# Side-chain edits in a minibinder against a PemK/MazF family toxin

The target was a type II toxin-antitoxin system PemK/MazF family toxin from *Actinomadura rubrisoli*.

Target sequence: MAGFRRGGRGRLAPVRRGEVWIVGSRVSGRDQYVLIVGNDLLVESLGSVITVGVEAGEAFAGASMVTVQLTQPFEGTVRAHWVTTVRKDRFERMVGMVDRHTMDVVDAALRAALDL

Starting binder sequence: MRYKEIFKRQLRKNARGDPELVERIERVLRRARRGGEFTEADLEELMRLAPRLKEVDKTVFLLLELYLKSVAEESKSPEEKRLINRALKKYFQ

In silico complex, binder last:
């Protein structure tokens, strides 16, 4: 069951690993999508969340060891080398969840990107 | 080309519990480099090794998929692209 999720005042739980969110943009006014990859337990203690970037739209050519094709929650591309921390107050709207298999592939891409 | 070295590093780091498997996979990669592209025989050998790779480390198995996708993307050979995409469909879906 999907619900509206926003940090802070909502009744909803905080962000969780595997969720795709729209976050505030100070530069372009265009929606910025991130995929939560950080440890859920750290979110409460740290106030910010480790994410990777997501681009919406049909995957363009450019398959690599750090790009992962998305079909859920929408057609897009996870870019595992676009690692950023995002403060919890920047999370505006939850778009959906990435499925488990795709998250396993993202995990693999992160290991390649970070040499883990 | 550069993705090969990234894949090899992850292979050595994460599949070192089976060094013979690592060596066999690296031999295929060296052979493909000398020939300039993956042949059908190269891909068949990789796919015969892939189940064992998945058993040893699922992460490196998934990285093999990502690596092969990157090779197909960069390839200028329609046949190499076709062979790789066929292998990806058969063994990674």
């Amino acid at each position: 069951m999907a619900g509206f999720r926003r940090g802070g005042r909502g009744r909803l739980a905080p962000v969780r690993r595997g969720e795709v969110w729209i976050v505030g943009s100070r530069v372009s006014g265009r929606d910025q999508y991130v995929l939560i990859v950080g440890n859920d337990l750290l979110v409460e203690s740290l106030g910010s969340v480790i994410t990777v970037g997501v681009e919406a739209g049909e995957a363009f050519a450019g398959a690599s060891m750090v790009t992962v094709q998305l079909t859920q929650p929408f057609e897009g591309t996870v870019r595992a080398h676009w690692v950023t921390t995002v403060r919890k107050d920047r999370f505006e709207r939850m778009v959906g969840m990435v499925d488990r298999h795709t998250m396993d592939v993202v995990d693999a891409a992160l290991r390649a990107a970070l040499d883990l | 080309m550069r993705y090969k070295e990234i894949f090899k590093r992850q292979l050595r780091k994460n599949a070192r519990g089976d060094p013979e498997l690592v060596e066999r996979i690296e031999r295929v990669l060296r052979r493909a480099r000398r020939g300039g592209e993956f042949t059908e025989a190269d891909l068949e050998e990789l796919m015969r090794l892939a189940p064992r790779l998945k058993e040893v480390d699922k992460t490196v198995f998934l990285l093999l998929e990502l690596y092969l996708k990157s090779v197909a993307e960069e390839s200028k050979s329609p046949e190499e692209k076709r062979l790789i995409n066929r292998a990806l469909k058969k063994y990674f879906q």

All structures and binding effects described here were computed, and would have to be confirmed by experiment.

## F7Y+E65Q

The F7Y+E65Q variant ranked higher than the starting design and became the reference. In binder helix 1, Tyr7 lay against target Met65, as Phe7 had, while position 65 in binder helix 4 made no lasting target contact as either glutamate or glutamine. Binder Gln10 lost its hydrogen bond to target Asp115. These contacts did not explain the gain, and this comparison alone could not assign it to either edit.

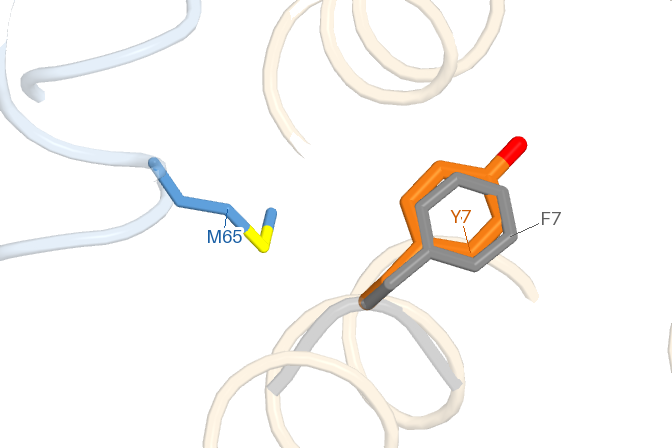
The F7Y edit beside target Met65, with the old side chain in gray, the new one in orange and target residues in blue. Throughout, dashed lines are the polar contacts of just the one model drawn; the description keeps to bonds found in a majority of the models.

## Y7F

Y7F, which restored phenylalanine while keeping binder Gln65, ranked lower than the reference. Either ring met target Met65. Elsewhere, binder helix 1 gained contacts with target Ala112, Arg111 and Leu116, while binder Glu73 left target Ala63. The reversal isolated a predicted benefit of the tyrosine hydroxyl, although no hydrogen bond to the target accounted for it. Tyr7 was retained.

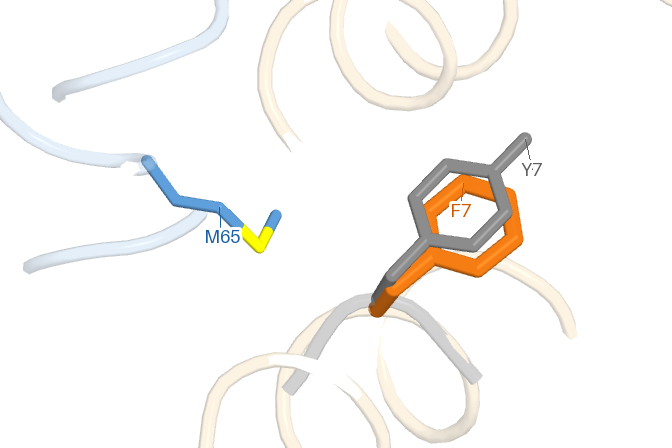
The Y7F edit next to target Met65.

## S70L+E73V

S70L+E73V, in binder helix 4, was predicted to be severely damaging and was discarded. Ser70 had touched target Ser64, and the larger leucine spread across Ala63, Ser64 and Met65. Glu73 had rested against target Gly62 and Ala63, whereas valine only grazed Phe60. Hydrophobic side chains may be a poor match for the polar backbone of this target loop, but the two edits could not be judged separately.

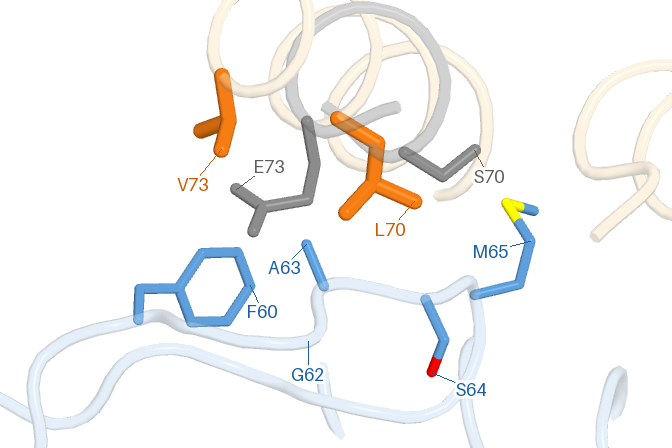
The S70L+E73V edits with target Phe60 and Gly62 through Met65.

## L63V

The L63V variant ranked lower and was not kept. From binder helix 4, Leu63 had bridged target loop residue Met65 and helix residues Ala108 and Ala112, but valine reached only Ala108. Binder Gln10 also shifted from target Ala112 toward Arg111 and Leu116. Alanines leave room for a partner's side chain, and valine was probably too short to fill it.

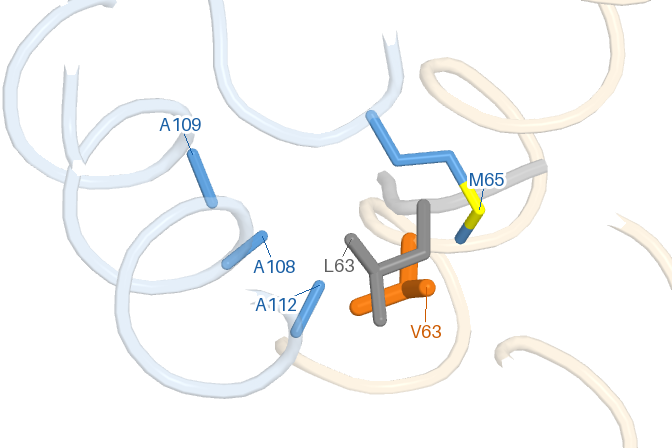
The L63V edit among target Met65, Ala108, Ala109 and Ala112.

## L62V

Shortening the adjacent binder leucine with L62V also lowered the ranking, so Leu62 stayed. It had covered Asp104 and Val105 on the target helix, whereas valine touched Val105 and Ala108. The lost reach toward Asp104 may have mattered, as may the weaker tendency of a β-branched residue to form a helix.

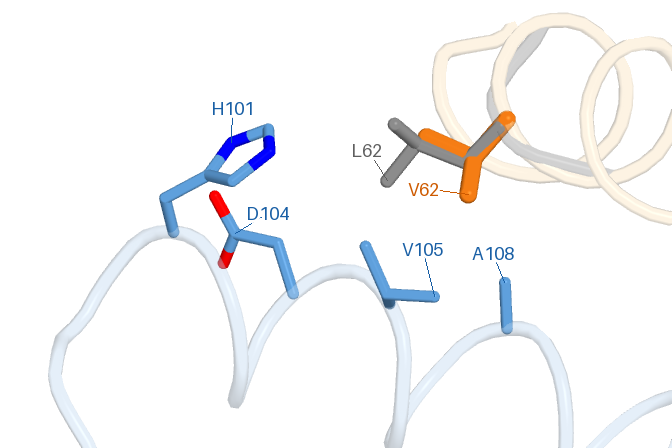
The L62V edit facing target His101, Asp104, Val105 and Ala108.

## Q10E

Q10E was predicted to be damaging and was set aside. In binder helix 1, glutamate preserved the glutamine's contact with target Ala112 but placed a negative charge near Asp115. Binder Lys13 also lost its hydrogen bond to the Asp115 backbone. Repulsion between the carboxylates was the likely cause, since the edit changed charge with almost no change in shape.

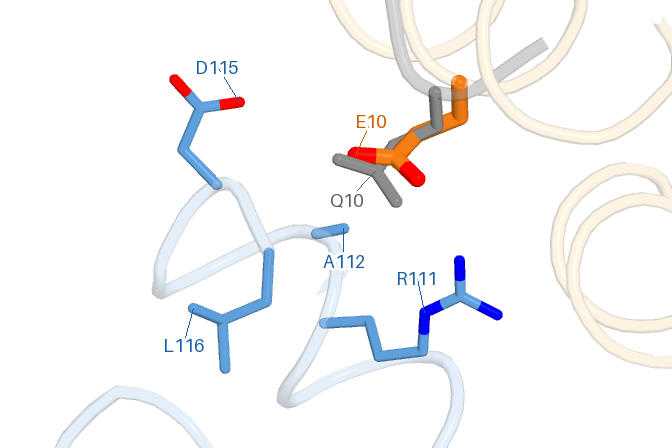
The Q10E edit near target Arg111, Ala112, Asp115 and Leu116.

## L66Y

With L66Y, the design ranked far lower, and the reference was unchanged. Leu66 of binder helix 4 had sat among target Met65, Val105 and Ala109, where the loop meets the helix. The tyrosine variant could not be placed reliably on the target, so its contacts were unknown. A rigid ring with a polar tip may have been too much for this nonpolar recess.

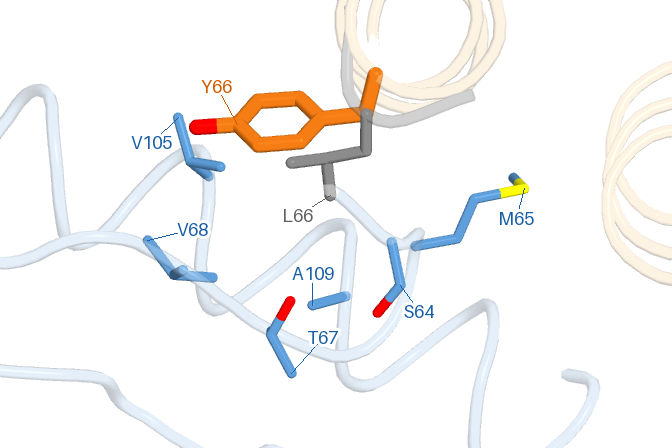
The L66Y edit with nearby target residues, including Met65, Val105 and Ala109.

## K58P

The K58P variant ranked below the reference and was dropped. Lys58, in binder helix 4, had lain against target Asp104 and formed a salt bridge with it, while proline made no persistent target contact. Losing the charge pair plausibly explained the result, although proline, which lacks a backbone amide hydrogen, might also have disturbed the helix.

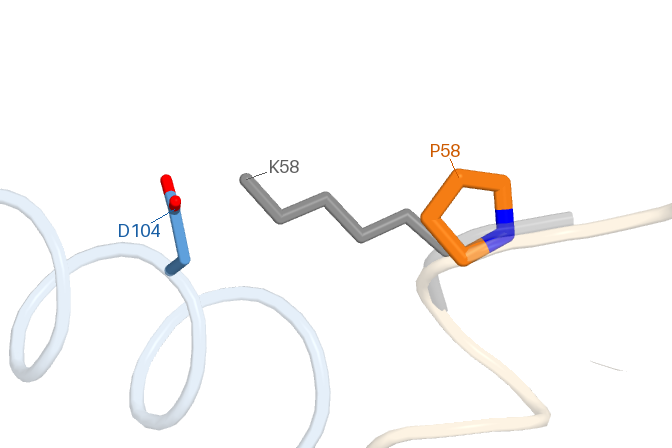
The K58P edit opposite target Asp104.

## L62Y

Enlarging binder position 62 with L62Y was predicted to be damaging, and leucine was again retained. Tyrosine kept the contacts with target Asp104 and Val105 and extended to His101. However, binder Lys58, Tyr67 and Ser70 lost packing against target Asp104, Met65 and Ser64, respectively, suggesting that the ring displaced helix 4.

Binder Glu73 gained a hydrogen bond to the target Ala63 backbone, and binder Gln10 regained its bond to target Asp115. The latter had also returned in several other lower-ranked variants, so it was a poor guide to outcome.

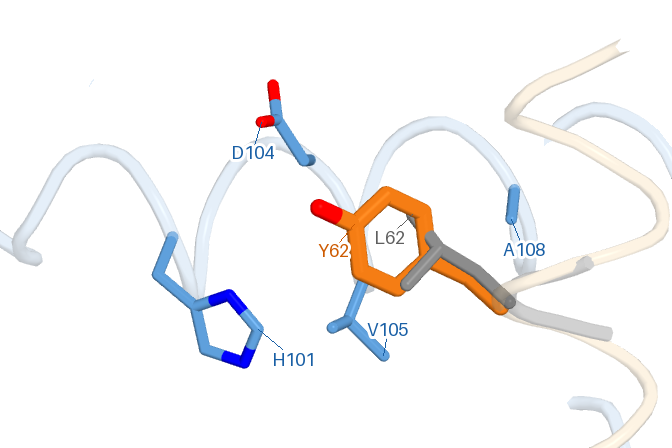
The L62Y edit against target His101, Asp104, Val105 and Ala108.

## Y7L

Y7L ranked lower, leaving Tyr7 in the binder. Leucine still touched target Met65, and no other contact changed. Aromatic rings often pair well with methionine sulfur, but phenylalanine had also fallen short of tyrosine, so aromaticity alone could not explain the preference.

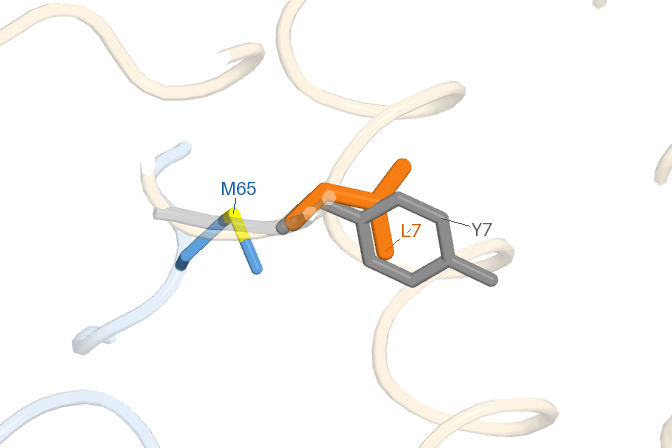
The Y7L edit alongside target Met65.

## R9A+Y67M

The paired edits R9A+Y67M were predicted to be damaging, and neither was carried forward. In binder helix 1, alanine gave up the salt bridge from Arg9 to target Asp115. In helix 4, methionine maintained the contact of Tyr67 with target Met65, and binder Ser70 gained a hydrogen bond to that residue's backbone. The missing salt bridge was a plausible cause, but loss of the ring could also have contributed.

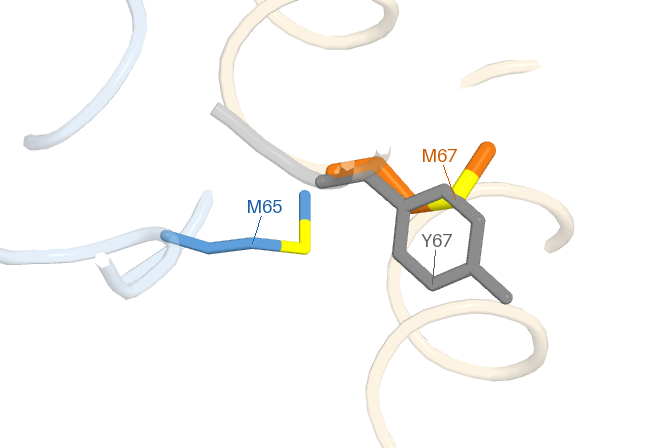
The Y67M edit beside target Met65.

## E73R

Reversing a charge in binder helix 4 with E73R lowered the ranking, and the edit was rejected. Glutamate had touched target Gly62 and Ala63, while arginine met only Ala63. Neither formed a salt bridge to the target, so the cost may have come from fitting a longer side chain against the loop.

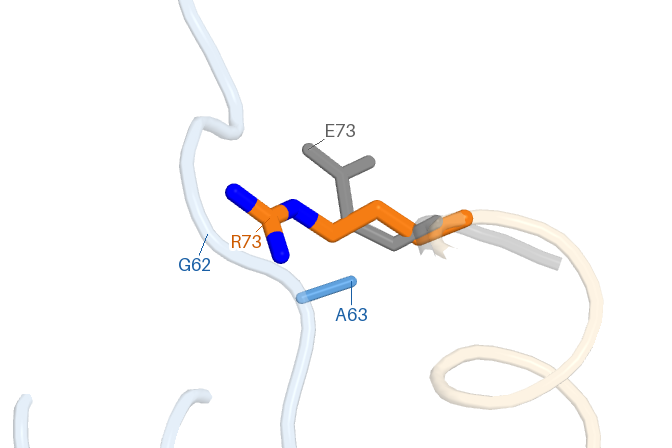
The E73R edit at target Gly62 and Ala63.

## Y3N

Y3N was predicted to be advantageous, and this variant became the reference. Near the start of binder helix 1, Tyr3 had touched target Ser64 and Met65, whereas asparagine touched only Met65. Binder Ser70 also left target Ser64, but binder Glu73 gained contact with target Ala61 and hydrogen bonds to the backbone of Gly62 and Ala63. Removing the bulky ring may have let the loop settle differently against helix 4.

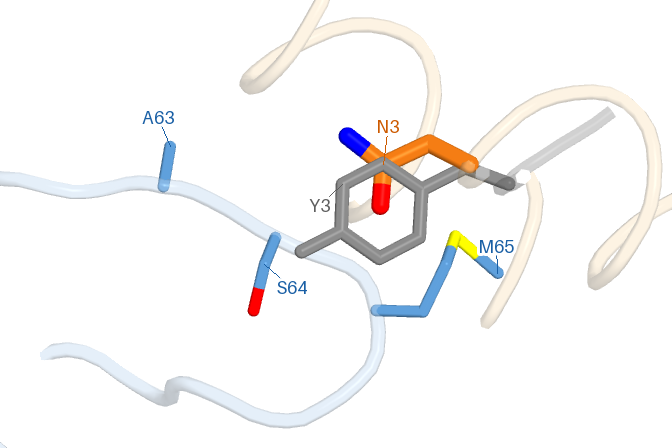
The Y3N edit near target Ala63, Ser64 and Met65.

## L66F

The L66F variant ranked far below the new reference and was abandoned. Binder Leu66 had contacted target Met65 and Val105, but with phenylalanine the binding arrangement was uncertain, as it had been with tyrosine. Because phenylalanine has no hydroxyl, the shared problem was probably the size and shape of the ring.

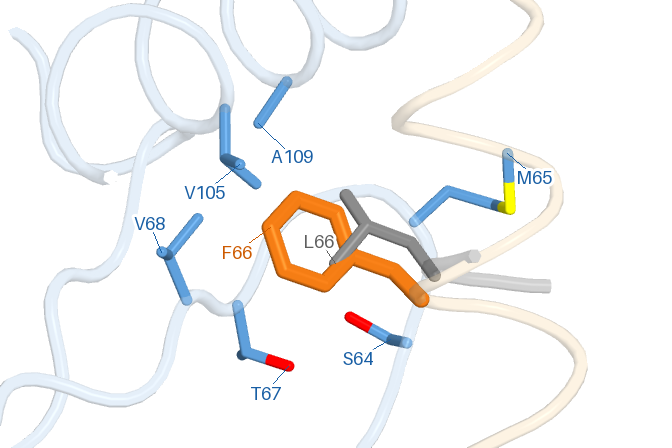
The L66F variant laid onto the earlier design's pose, with target residues including Met65, Val105 and Ala109.

## N14V+L66I

N14V+L66I ranked lower, so both edits were dropped. Asn14 in binder helix 1 had only brushed target Arg111 and Leu116, and valine held no steady contact. Ile66, like leucine, met target Met65 and Val105, but binder Glu73 lost its contacts with target Ala61 and Gly62, including the hydrogen bond to the Gly62 backbone. Either β-branched residue could have shifted the fit, and their effects were not separated.

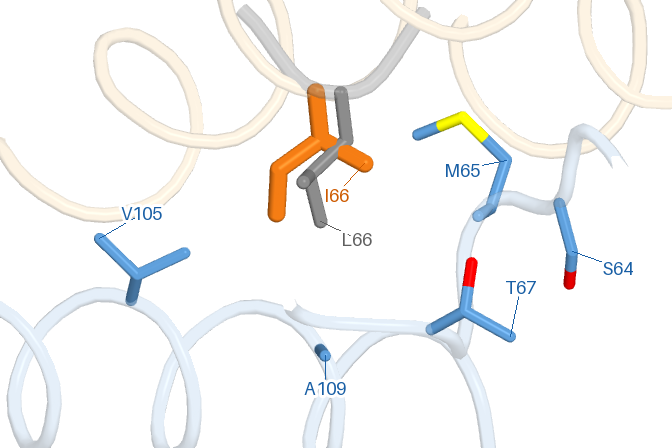
The L66I edit with surrounding target residues, including Met65, Val105 and Ala109.

## E73S

E73S ranked higher than the reference and was carried forward. Binder Glu73 had spanned target Ala61 through Ala63, hydrogen bonding to the backbone of Gly62 and Ala63. Serine kept only the contact and backbone hydrogen bond at Ala63, while binder Asn3 gained a hydrogen bond to the target Met65 backbone. A short hydroxyl side chain may have satisfied the loop without the cost of ordering a long, charged one, a reading consistent with the result for arginine.

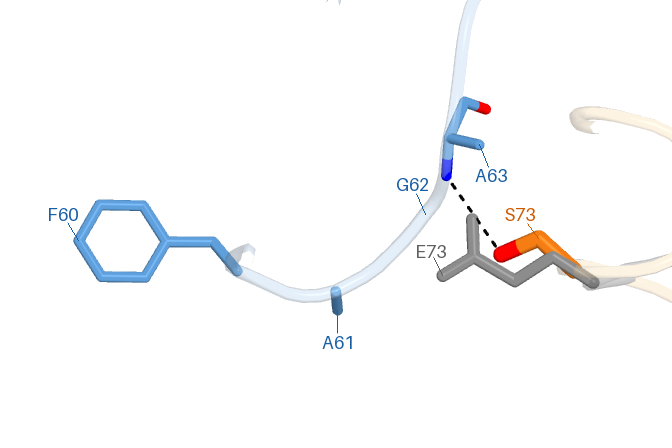
The E73S edit beside target Phe60, Ala61, Gly62 and Ala63.

## The final design: Y3N+F7Y+E65Q+E73S

The best design combined Y3N+F7Y+E65Q+E73S. It ranked far higher than the starting design, and its interface was predicted with confidence.

Final binder sequence: MRNKEIYKRQLRKNARGDPELVERIERVLRRARRGGEFTEADLEELMRLAPRLKEVDKTVFLLLQLYLKSVASESKSPEEKRLINRALKKYFQ

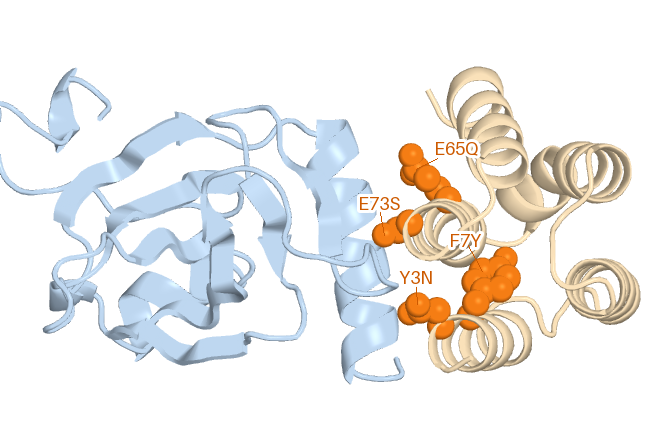
The whole final complex, with the target in pale blue, the binder in pale orange and side chains that differ from the start as orange spheres.

## What the predictions favor against this target

The predictions favored a nonpolar center built around target Met65 and the helix face bearing Val105, Ala108, Ala109 and Ala112. Binder Leu62, Leu63 and Leu66 filled this surface, supported by Ile6, Tyr7, Thr59 and Tyr67. Leucine outranked valine at positions 62 and 63 and tyrosine at 62, and aromatic rings at 66 were especially unfavorable. Position 7 favored tyrosine over both phenylalanine and leucine.

Beside this center, the favored design met the target's acidic residues with positive charge: binder Lys58 paired with Asp104, and binder Arg9 and Lys13 with Asp115. Neutral Gln10 suited the binder position near Asp115. The predictions argued against glutamate there and against proline at 58.

Along the target loop from Gly62 to Met65, the predictions favored small polar side chains able to hydrogen bond to the backbone, namely binder Asn3 and Ser73. They disfavored the bulkier tyrosine at 3, long charged residues at 73, and the hydrophobic pairing of Leu70 with Val73.